# Shaping a minibinder against a DUF1827 protein

A methionine projects from a helix of the target, a DUF1827 domain-containing protein from Amylolactobacillus, offering a flexible, nonpolar side chain beside a stretch of β-sheet. A 92-residue minibinder lays its second helix across this site.

Target sequence: MHLIDVTNSYRRMVENQLAATDANLIKVYSLGNTTVIYSEARRHIDAVISNKVRKIKQMEVDFVIDNLFEKEIRPKLEINETERHRVIDITLRRETA

Starting binder sequence: SRERIIAAAKELAPELAELIAKIKNAKSDEERYKAKKHTLAAKIDFKEGFSEEQIYKFLLLITDYTAEQLEAMSQEEQEQVILDGMQRLVAQ

The predicted pose of the binder on its target:
């Protein structure tokens, strides 16, 4: 199981999202049939994990955390799940001036 | 056409419709940010998850194009009309 960077496949959508938010970096990854969107903004770093047909498996969440976040910041991650369990949002709040 | 896009999204893309409503009705910048960060995932799921028939039906709901006009458009043109409409809703 591995993340495949597919950002270029969605370039127009990524550019539109960058223009519509305060994010300065957005990457789109494929994890099998699951989509992972990694975003860096001034006050947040986010990973949004989404699957259109099923709930997100815990092993997918763990894999995303292990591959996109440093181990020492794991206790600071906020993990939220949507009411349908098909989207999980992992957020690191950034303390900036 | 904003109301038409919202109504069509509720019928054909309920997760995206819910996100659009959350952005519109957000009472704080934090609520709006949370809703906005999910929109890219929902757009990707929409683009990759809809059949040609579903795209066609969605276009009939949100535009004034006739069936003949839609059939004259390429699939890429049809998809672009939908994506542009959705982008306008989430960019406000």
């Amino acid at each position: 199981m591995h993340l495949i960077d597919v950002t270029n496949s969605y370039r127009r959508m990524v550019e539109n999202q960058l223009a519509a938010t305060d994010a300065n970096l957005i990457k789109v990854y494929s994890l099998g049939n699951t989509t992972v969107i990694y975003s860096e903004a001034r006050r947040h770093i986010d990973a949004v994990i989404s699957n259109k047909v099923r709930k997100i498996k815990q092993m997918e969440v763990d894999f995303v955390i292990d591959n996109l976040f440093e181990k020492e910041i794991r206790p600071k991650l906020e993990i939220n799940e949507t009411e349908r369990h098909r989207v999980i949002d992992i957020t690191l709040r950034r303390e900036t001036a | 056409s904003r109301e038409r896009i919202i109504a069509a999204a509720k019928e054909l893309a309920p997760e995206l419709a819910e996100l659009i409503a959350k952005i519109k009705n957000a009472k704080s910048d934090e609520e709006r940010y949370k809703a906005k960060k999910h929109t890219l995932a929902a757009k990707i799921d929409f683009k990759e998850g809809f059949s040609e028939e579903q795209i066609y039906k969605f276009l009939l709901l949100i535009t004034d194009y006739t069936a003949e006009q839609l059939e004259a458009m390429s699939q890429e043109e049809q998809e672009q009309v939908i994506l542009d409409g959705m982008q306008r809703l989430v960019a406000q």

Every structure and outcome here comes from computation, with no affinity measured. Each step makes substitutions in the baseline, the best design so far, and is compared with it.

## The second helix across the site

The first step combines Thr39→Gly, Leu40→Pro and Asp84→Tyr. The binder's Thr39 hydrogen-bonds to target Gln17, Leu40 rests against target Met13, Gln17 and Ile37, and Asp84 forms a salt bridge with target Arg12. This binder is predicted to bind less avidly than the baseline and is dropped. It has no reliable placement on the target. Adjacent glycine and proline probably destabilize the helix, though the lost salt bridge may also matter.

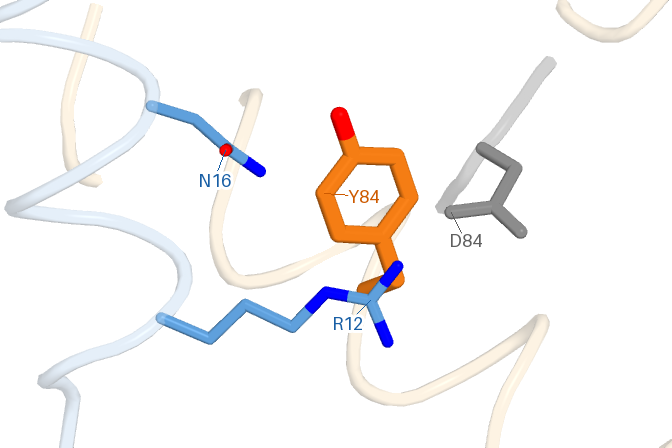
Asp84→Tyr overlaid on the baseline pose near target Arg12 and Asn16, with the old side chain gray, the new one orange and target residues blue. Only one of the repeated predictions is pictured each time, with dashes for its possible hydrogen bonds; the text goes by what most predictions agree on, which may be fewer bonds.

Next come Lys37→Val, Asp45→Glu and Gln87→Met. The binder's Lys37 forms salt bridges with target Asp46 and Asp89 and a hydrogen bond with Thr91. Its Asp45 hydrogen-bonds to target Ser50 and touches Lys52, while its Gln87 meets target Asn16. The modelled complex seems far more tightly bound, and this becomes the baseline. Val37 settles against target Ile37 and Val48, the longer Glu45 reaches target Thr35, and Met87 makes no lasting contact. Nonpolar packing may be worth more here than salt bridges, which must compete with water, but no substitution can be credited alone.

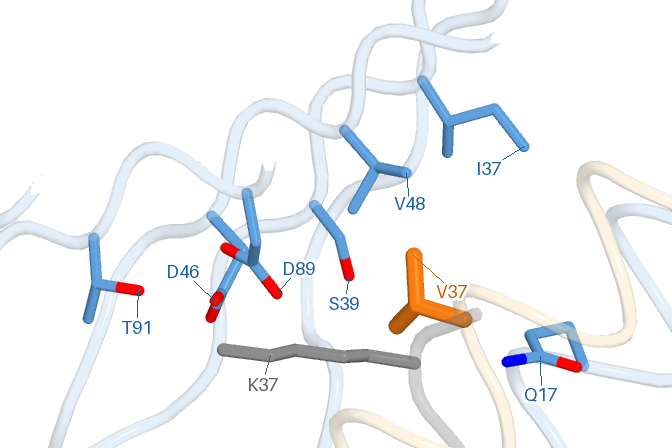
Lys37→Val with target Ile37, Asp46, Val48 and Asp89.

Tyr33→Phe removes the hydroxyl from a binder ring that touches target Thr21, Ala23, Ala41 and His44 and hydrogen-bonds to Ser39. The prediction is better binding, and Phe33 is carried forward. The new ring lies against target Thr21, Ala23, Ser39 and His44. That hydrogen bond probably did not repay the cost of taking a hydroxyl out of water.

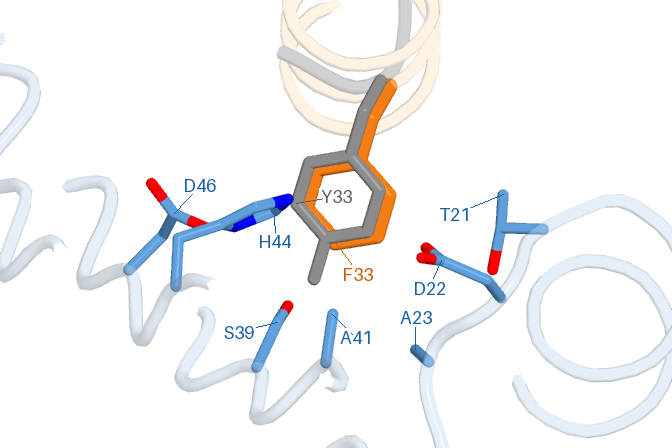
Tyr33→Phe with target Thr21, Ala23, Ser39 and His44.

Lys36→Arg, Lys43→Arg and Glu45→Gly follow together. The binder's Lys36 hydrogen-bonds through its backbone to target Gln17 and also bonds to the backbone of Ala20. Its Lys43 leans on target Met13, and Glu45 engages target Ser50, Asn51 and Lys52. This binder should bind far less avidly, by prediction, and is discarded. Its position is uncertain. The arginines preserve charge, so suspicion falls on glycine, which removes polar contacts and favors helices poorly.

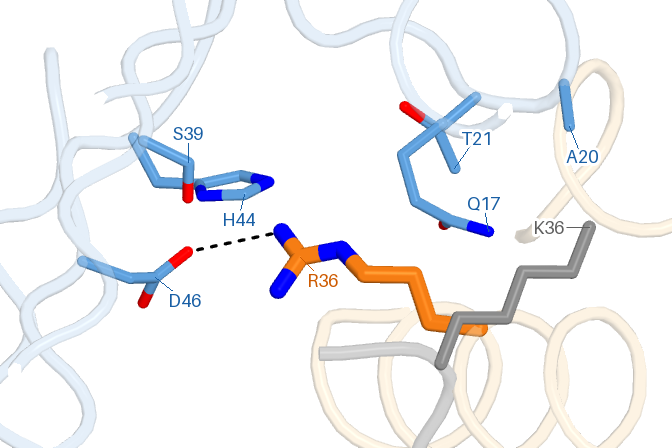
Lys36→Arg with target Gln17, Ala20 and Thr21.

The next step makes Lys43→Gln, Ile44→Val and Glu45→Ala. Between the binder's Lys43 and Glu45, Ile44 nestles against target Tyr10, Met13 and Val28. The computed complex seems far more loosely bound, so the baseline stands. No dependable binding mode emerges. Valine may underfill the nonpolar patch, and alanine cannot supply glutamate's side-chain hydrogen bonds, but their effects cannot be separated from each other or from that of Gln43.

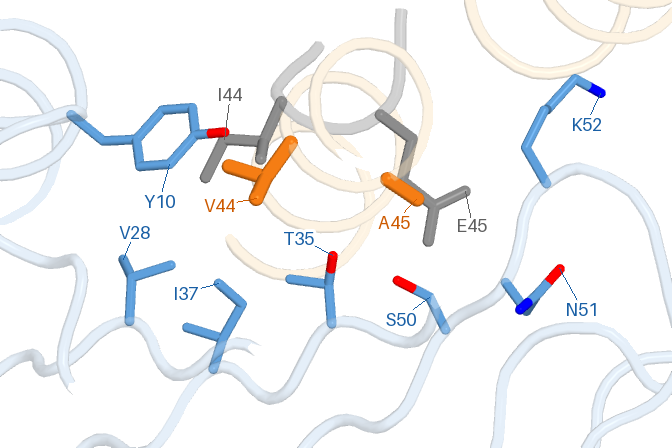
Ile44→Val and Glu45→Ala with target Tyr10, Val28, Ser50 and Lys52.

## The loop edge and the sheet

Phe33→His changes the binder ring that sits among target Thr21, Ala23, Ser39 and His44. Predicted binding is far worse, and phenylalanine stays. Histidine hydrogen-bonds to target Ser39 and still touches His44, but loses Thr21 and Ala23. As with tyrosine, a bond to the serine seems a poor exchange for a wholly nonpolar ring.

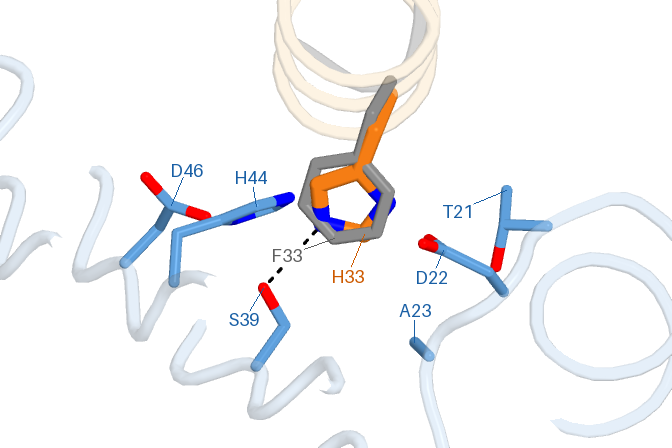
Phe33→His with target Thr21, Ala23, Ser39 and His44.

Glu45→Lys, Lys47→Pro and Glu71→Asn are tried together. The binder's Glu45 lies against target Lys52, its Lys47 touches target Met13, and its Glu71 forms a salt bridge with target Arg12. This binder is expected to bind far less avidly and is set aside. The model cannot place it with confidence. Each change is a plausible cause: lysine brings like charges together, proline lacks the amide hydrogen a helix needs, and asparagine cannot form a salt bridge.

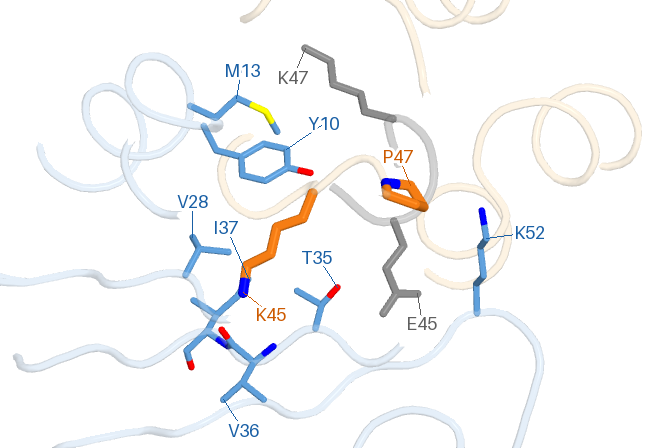
Glu45→Lys and Lys47→Pro overlaid on the baseline pose near target Tyr10, Met13 and Lys52.

Phe33→Thr puts a small, branched side chain in place of the binder ring covering target Thr21, Ala23, Ser39 and His44. The modelled complex seems more loosely bound, and the baseline is unchanged. Threonine keeps target Thr21 and His44 and hydrogen-bonds to Asp22, but leaves Ala23 and Ser39. Reduced nonpolar coverage is the likely cost, although the contacts do not explain why histidine fares worse still.

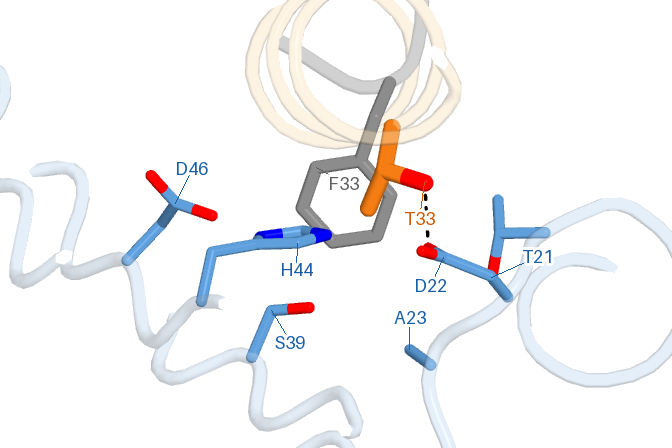
Phe33→Thr with target Thr21, Asp22, Ala23 and His44.

## Around the target's methionine

Ile44→Phe, made alone, enlarges the binder side chain that meets target Tyr10, Met13 and Val28. The computed verdict is far worse, and isoleucine is retained. The variant finds no convincing position. Both residues are hydrophobic, so shape is the probable issue: a broad, rigid ring may not fit where the branched chain does.

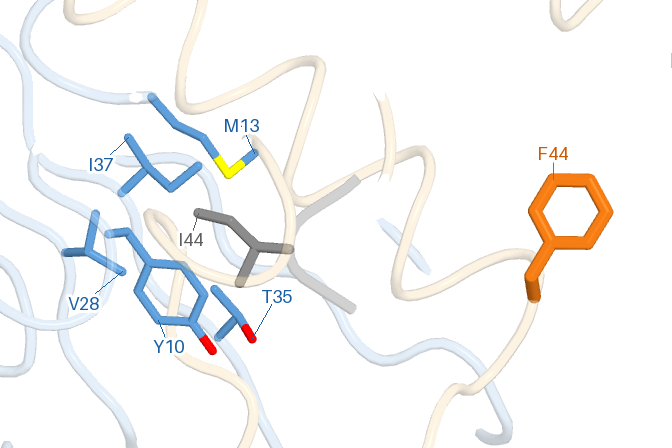
Ile44→Phe overlaid on the baseline pose near target Tyr10, Met13 and Val28.

Ile44→Arg comes with Glu71→Ile and Gln75→Glu. The binder's Ile44 occupies that nonpolar patch, Glu71 pairs with target Arg12, and Gln75 only grazes target Asn16 and Ala20. This binder is predicted to bind far less avidly and is not kept. Its placement is unresolved. Burying a charge among nonpolar groups is usually costly, and losing the salt bridge could add to the penalty.

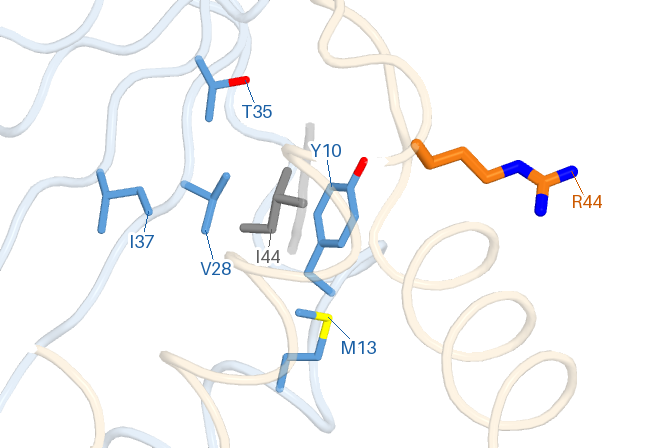
Ile44→Arg overlaid on the baseline pose near target Tyr10, Met13 and Val28.

Another step joins Ile44→Thr, Glu45→Asp and Gln78→Arg. The first two alter the binder's contacts with the target's Tyr10 patch and Ser50 region, while Gln78 has no stable partner. The predicted complex seems far more loosely bound, leaving the baseline in place. No trustworthy arrangement appears. Threonine is smaller and more polar than isoleucine, and aspartate has less reach than glutamate. The starting design does dock with Asp45, which makes threonine the likelier culprit.

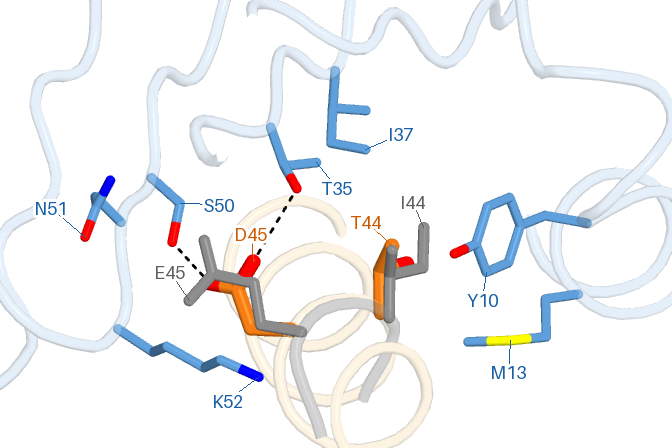
Ile44→Thr and Glu45→Asp with target Tyr10, Met13, Ser50 and Lys52.

Leu40→Val, Glu48→Ser and Glu71→Lys come next. The binder's Leu40 bridges target Met13, Gln17 and Ile37, Glu48 just brushes target Tyr10, and Glu71 pairs with target Arg12. The prediction is far worse binding, and the variant is dropped. Its contacts cannot be read reliably. Valine may be too short to span the helix and sheet, and lysine would face a like charge.

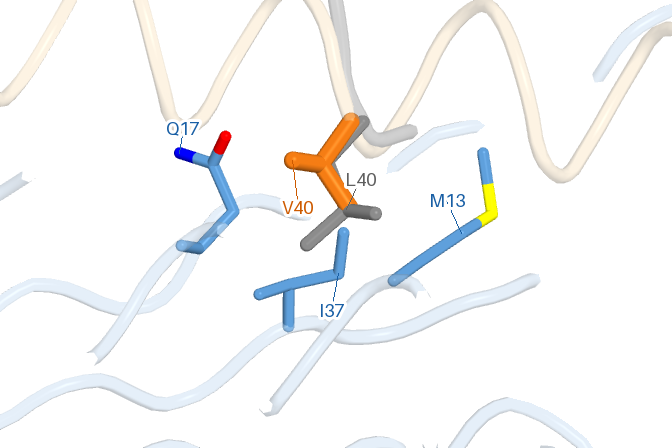
Leu40→Val with target Met13, Gln17 and Ile37.

## The flanks of the contact helix

Ile6→Leu and Ala13→Gly, at first-helix positions without persistent target contacts, accompany Glu48→Lys, where the binder's glutamate skims target Tyr10. This binder is expected to bind more avidly and becomes the baseline. Lys48 hydrogen-bonds to target Thr35 and the backbone of Asn33, and the neighboring Glu45 also bonds to Thr35. A long hydrogen-bond donor appears to suit this edge, although Leu6 and Gly13, still out of contact, could contribute through the fold.

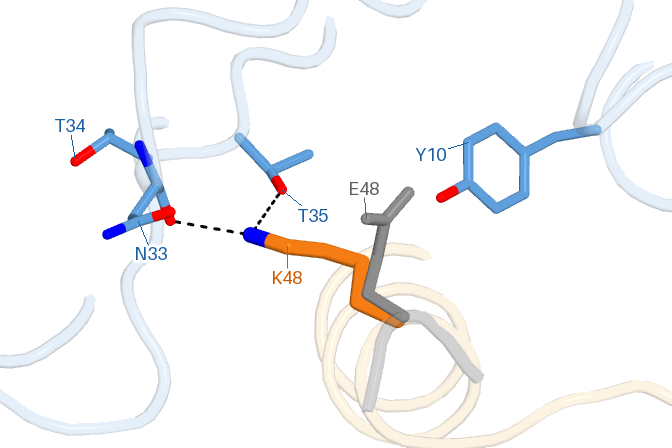
Glu48→Lys with target Tyr10, Asn33 and Thr35.

Lys36→Leu replaces a binder residue that hydrogen-bonds to target Gln17 and Ala20 and touches Thr21. The modelled complex seems about as tightly bound, so Lys36 stays. Leucine keeps only the contact with target Thr21, while binder Arg32 takes up a bond to the Ala20 backbone. That compensation may explain why the charge is dispensable.

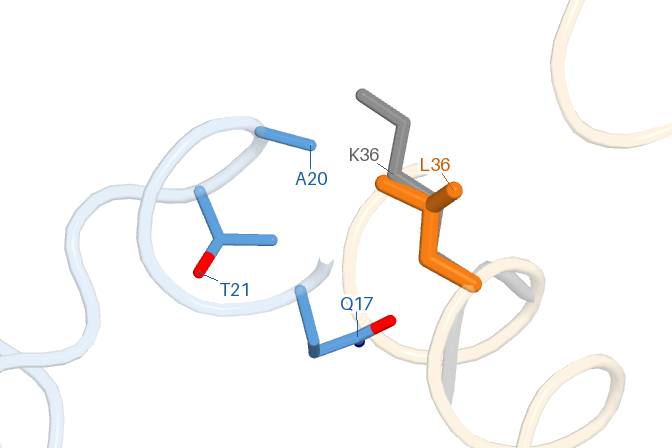
Lys36→Leu with target Gln17, Ala20 and Thr21.

Glu18→Arg, His38→Arg and Glu45→Gln form the next step. The binder's Glu18 has no regular partner, His38 touches target Val48 and hydrogen-bonds to Asp89, and Glu45 bonds to target Thr35, Ser50 and the Lys52 backbone. Computed binding is far worse, and the baseline holds. The docking is indeterminate. Arginine may crowd the histidine's site, and glutamine gives up a negative charge beside a target lysine.

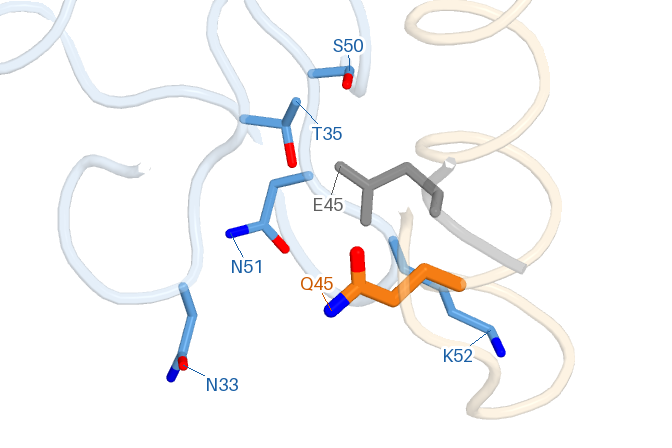
Glu45→Gln overlaid on the baseline pose near target Thr35, Ser50 and Lys52.

## Along the target's helix

Ile44→Ala is combined with Glu71→Lys and Gln75→Glu. The binder's Ile44 meets target Tyr10, Met13 and Val28, Glu71 pairs with target Arg12, and Gln75 now rests on target Asn16. This binder is predicted to bind far less avidly and is discarded. Ala44 retains only Tyr10, Lys71 loses Arg12, and Glu75 still touches Asn16. An underfilled patch and a missing salt bridge probably share the blame.

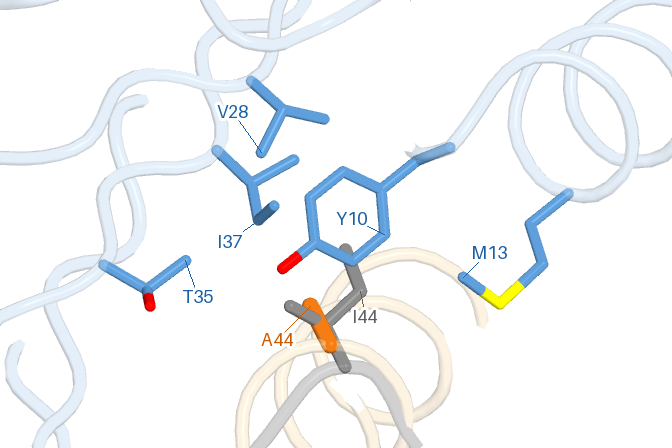
Ile44→Ala with target Tyr10, Met13 and Val28.

Glu18→Leu, Leu40→Val and Phe46→Thr are made together. The binder's Glu18 lacks a consistent contact, Leu40 lies against target Met13, Gln17 and Ile37, and Phe46 scarcely reaches target Lys52. The computed complex seems far more loosely bound, and nothing is carried forward. No clear binding mode is found. Valine at 40 again accompanies a large loss, suggesting that leucine's reach matters, though removing Phe46 might also disturb the binder's fold.

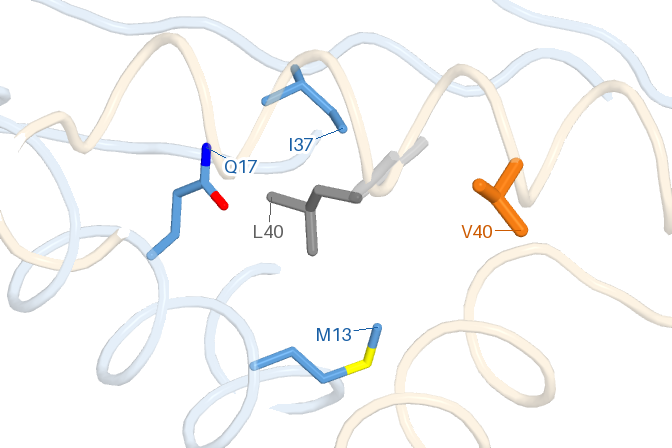
Leu40→Val overlaid on the baseline pose near target Met13, Gln17 and Ile37.

Lys36→Phe puts a ring where the binder's lysine meets target Gln17, Ala20 and Thr21. The predicted result is worse, so lysine remains. Phenylalanine touches the same residues without the hydrogen bonds, and binder Glu71 loses its packing against target Arg12. Since leucine also lacks those bonds yet is tolerated, the ring's bulk is the likelier problem.

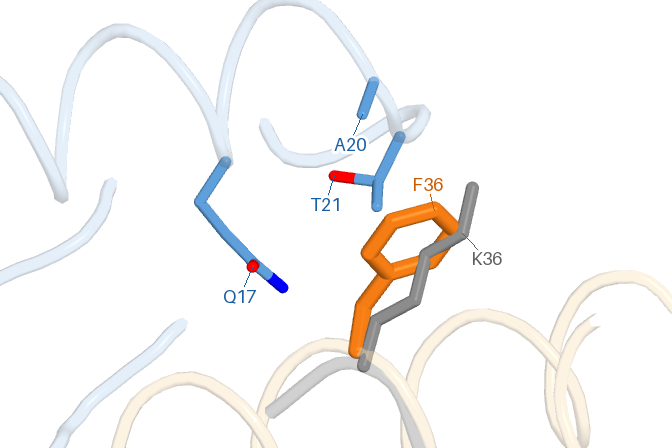
Lys36→Phe with target Gln17, Ala20 and Thr21.

## What the target asks of a binder

The best design carries Ile6→Leu, Ala13→Gly, Tyr33→Phe, Lys37→Val, Asp45→Glu, Glu48→Lys and Gln87→Met. It is predicted to bind far better than the starting design, with a confidently modelled interface.

Final binder sequence: SRERILAAAKELGPELAELIAKIKNAKSDEERFKAKVHTLAAKIEFKKGFSEEQIYKFLLLITDYTAEQLEAMSQEEQEQVILDGMMRLVAQ

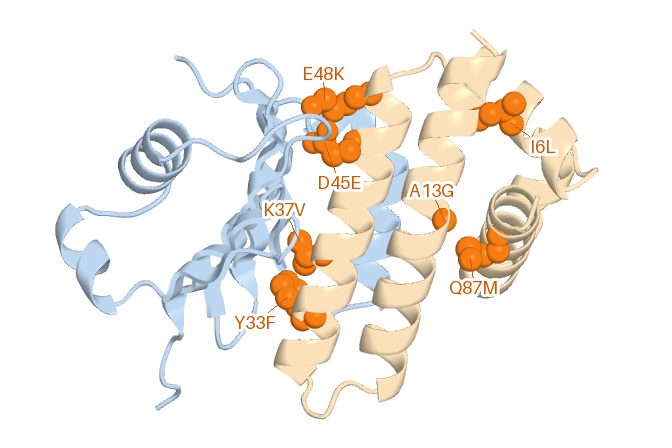
The final complex, with the target pale blue, the binder pale orange and side chains that differ from the start as orange spheres.

The predictions favor a continuous nonpolar stripe along the binder's second helix: Phe33 against target Thr21, Ala23 and His44, Val37 against target Ile37 and Val48, Leu40 against target Met13 and Ile37, and Ile44 against target Tyr10, Met13 and Val28.

Around this stripe they favor polar side chains with enough reach: Glu45 for target Thr35, Ser50 and Lys52, Lys48 for target Asn33 and Thr35, His38 for target Asp89, and, from another helix, Glu71 for target Arg12. Binder position 36 accepts lysine or leucine. Evidence for single residues is firmest at binder positions 33, 36 and 44, since the others changed only in combination.

The predictions disfavor polar side chains at binder position 33 and phenylalanine at 36 or 44. More tentatively, they advise against shortening 40 or 44, putting a charge at 44, giving up the glutamates at 45 and 71, and placing glycine or proline in the contact helix.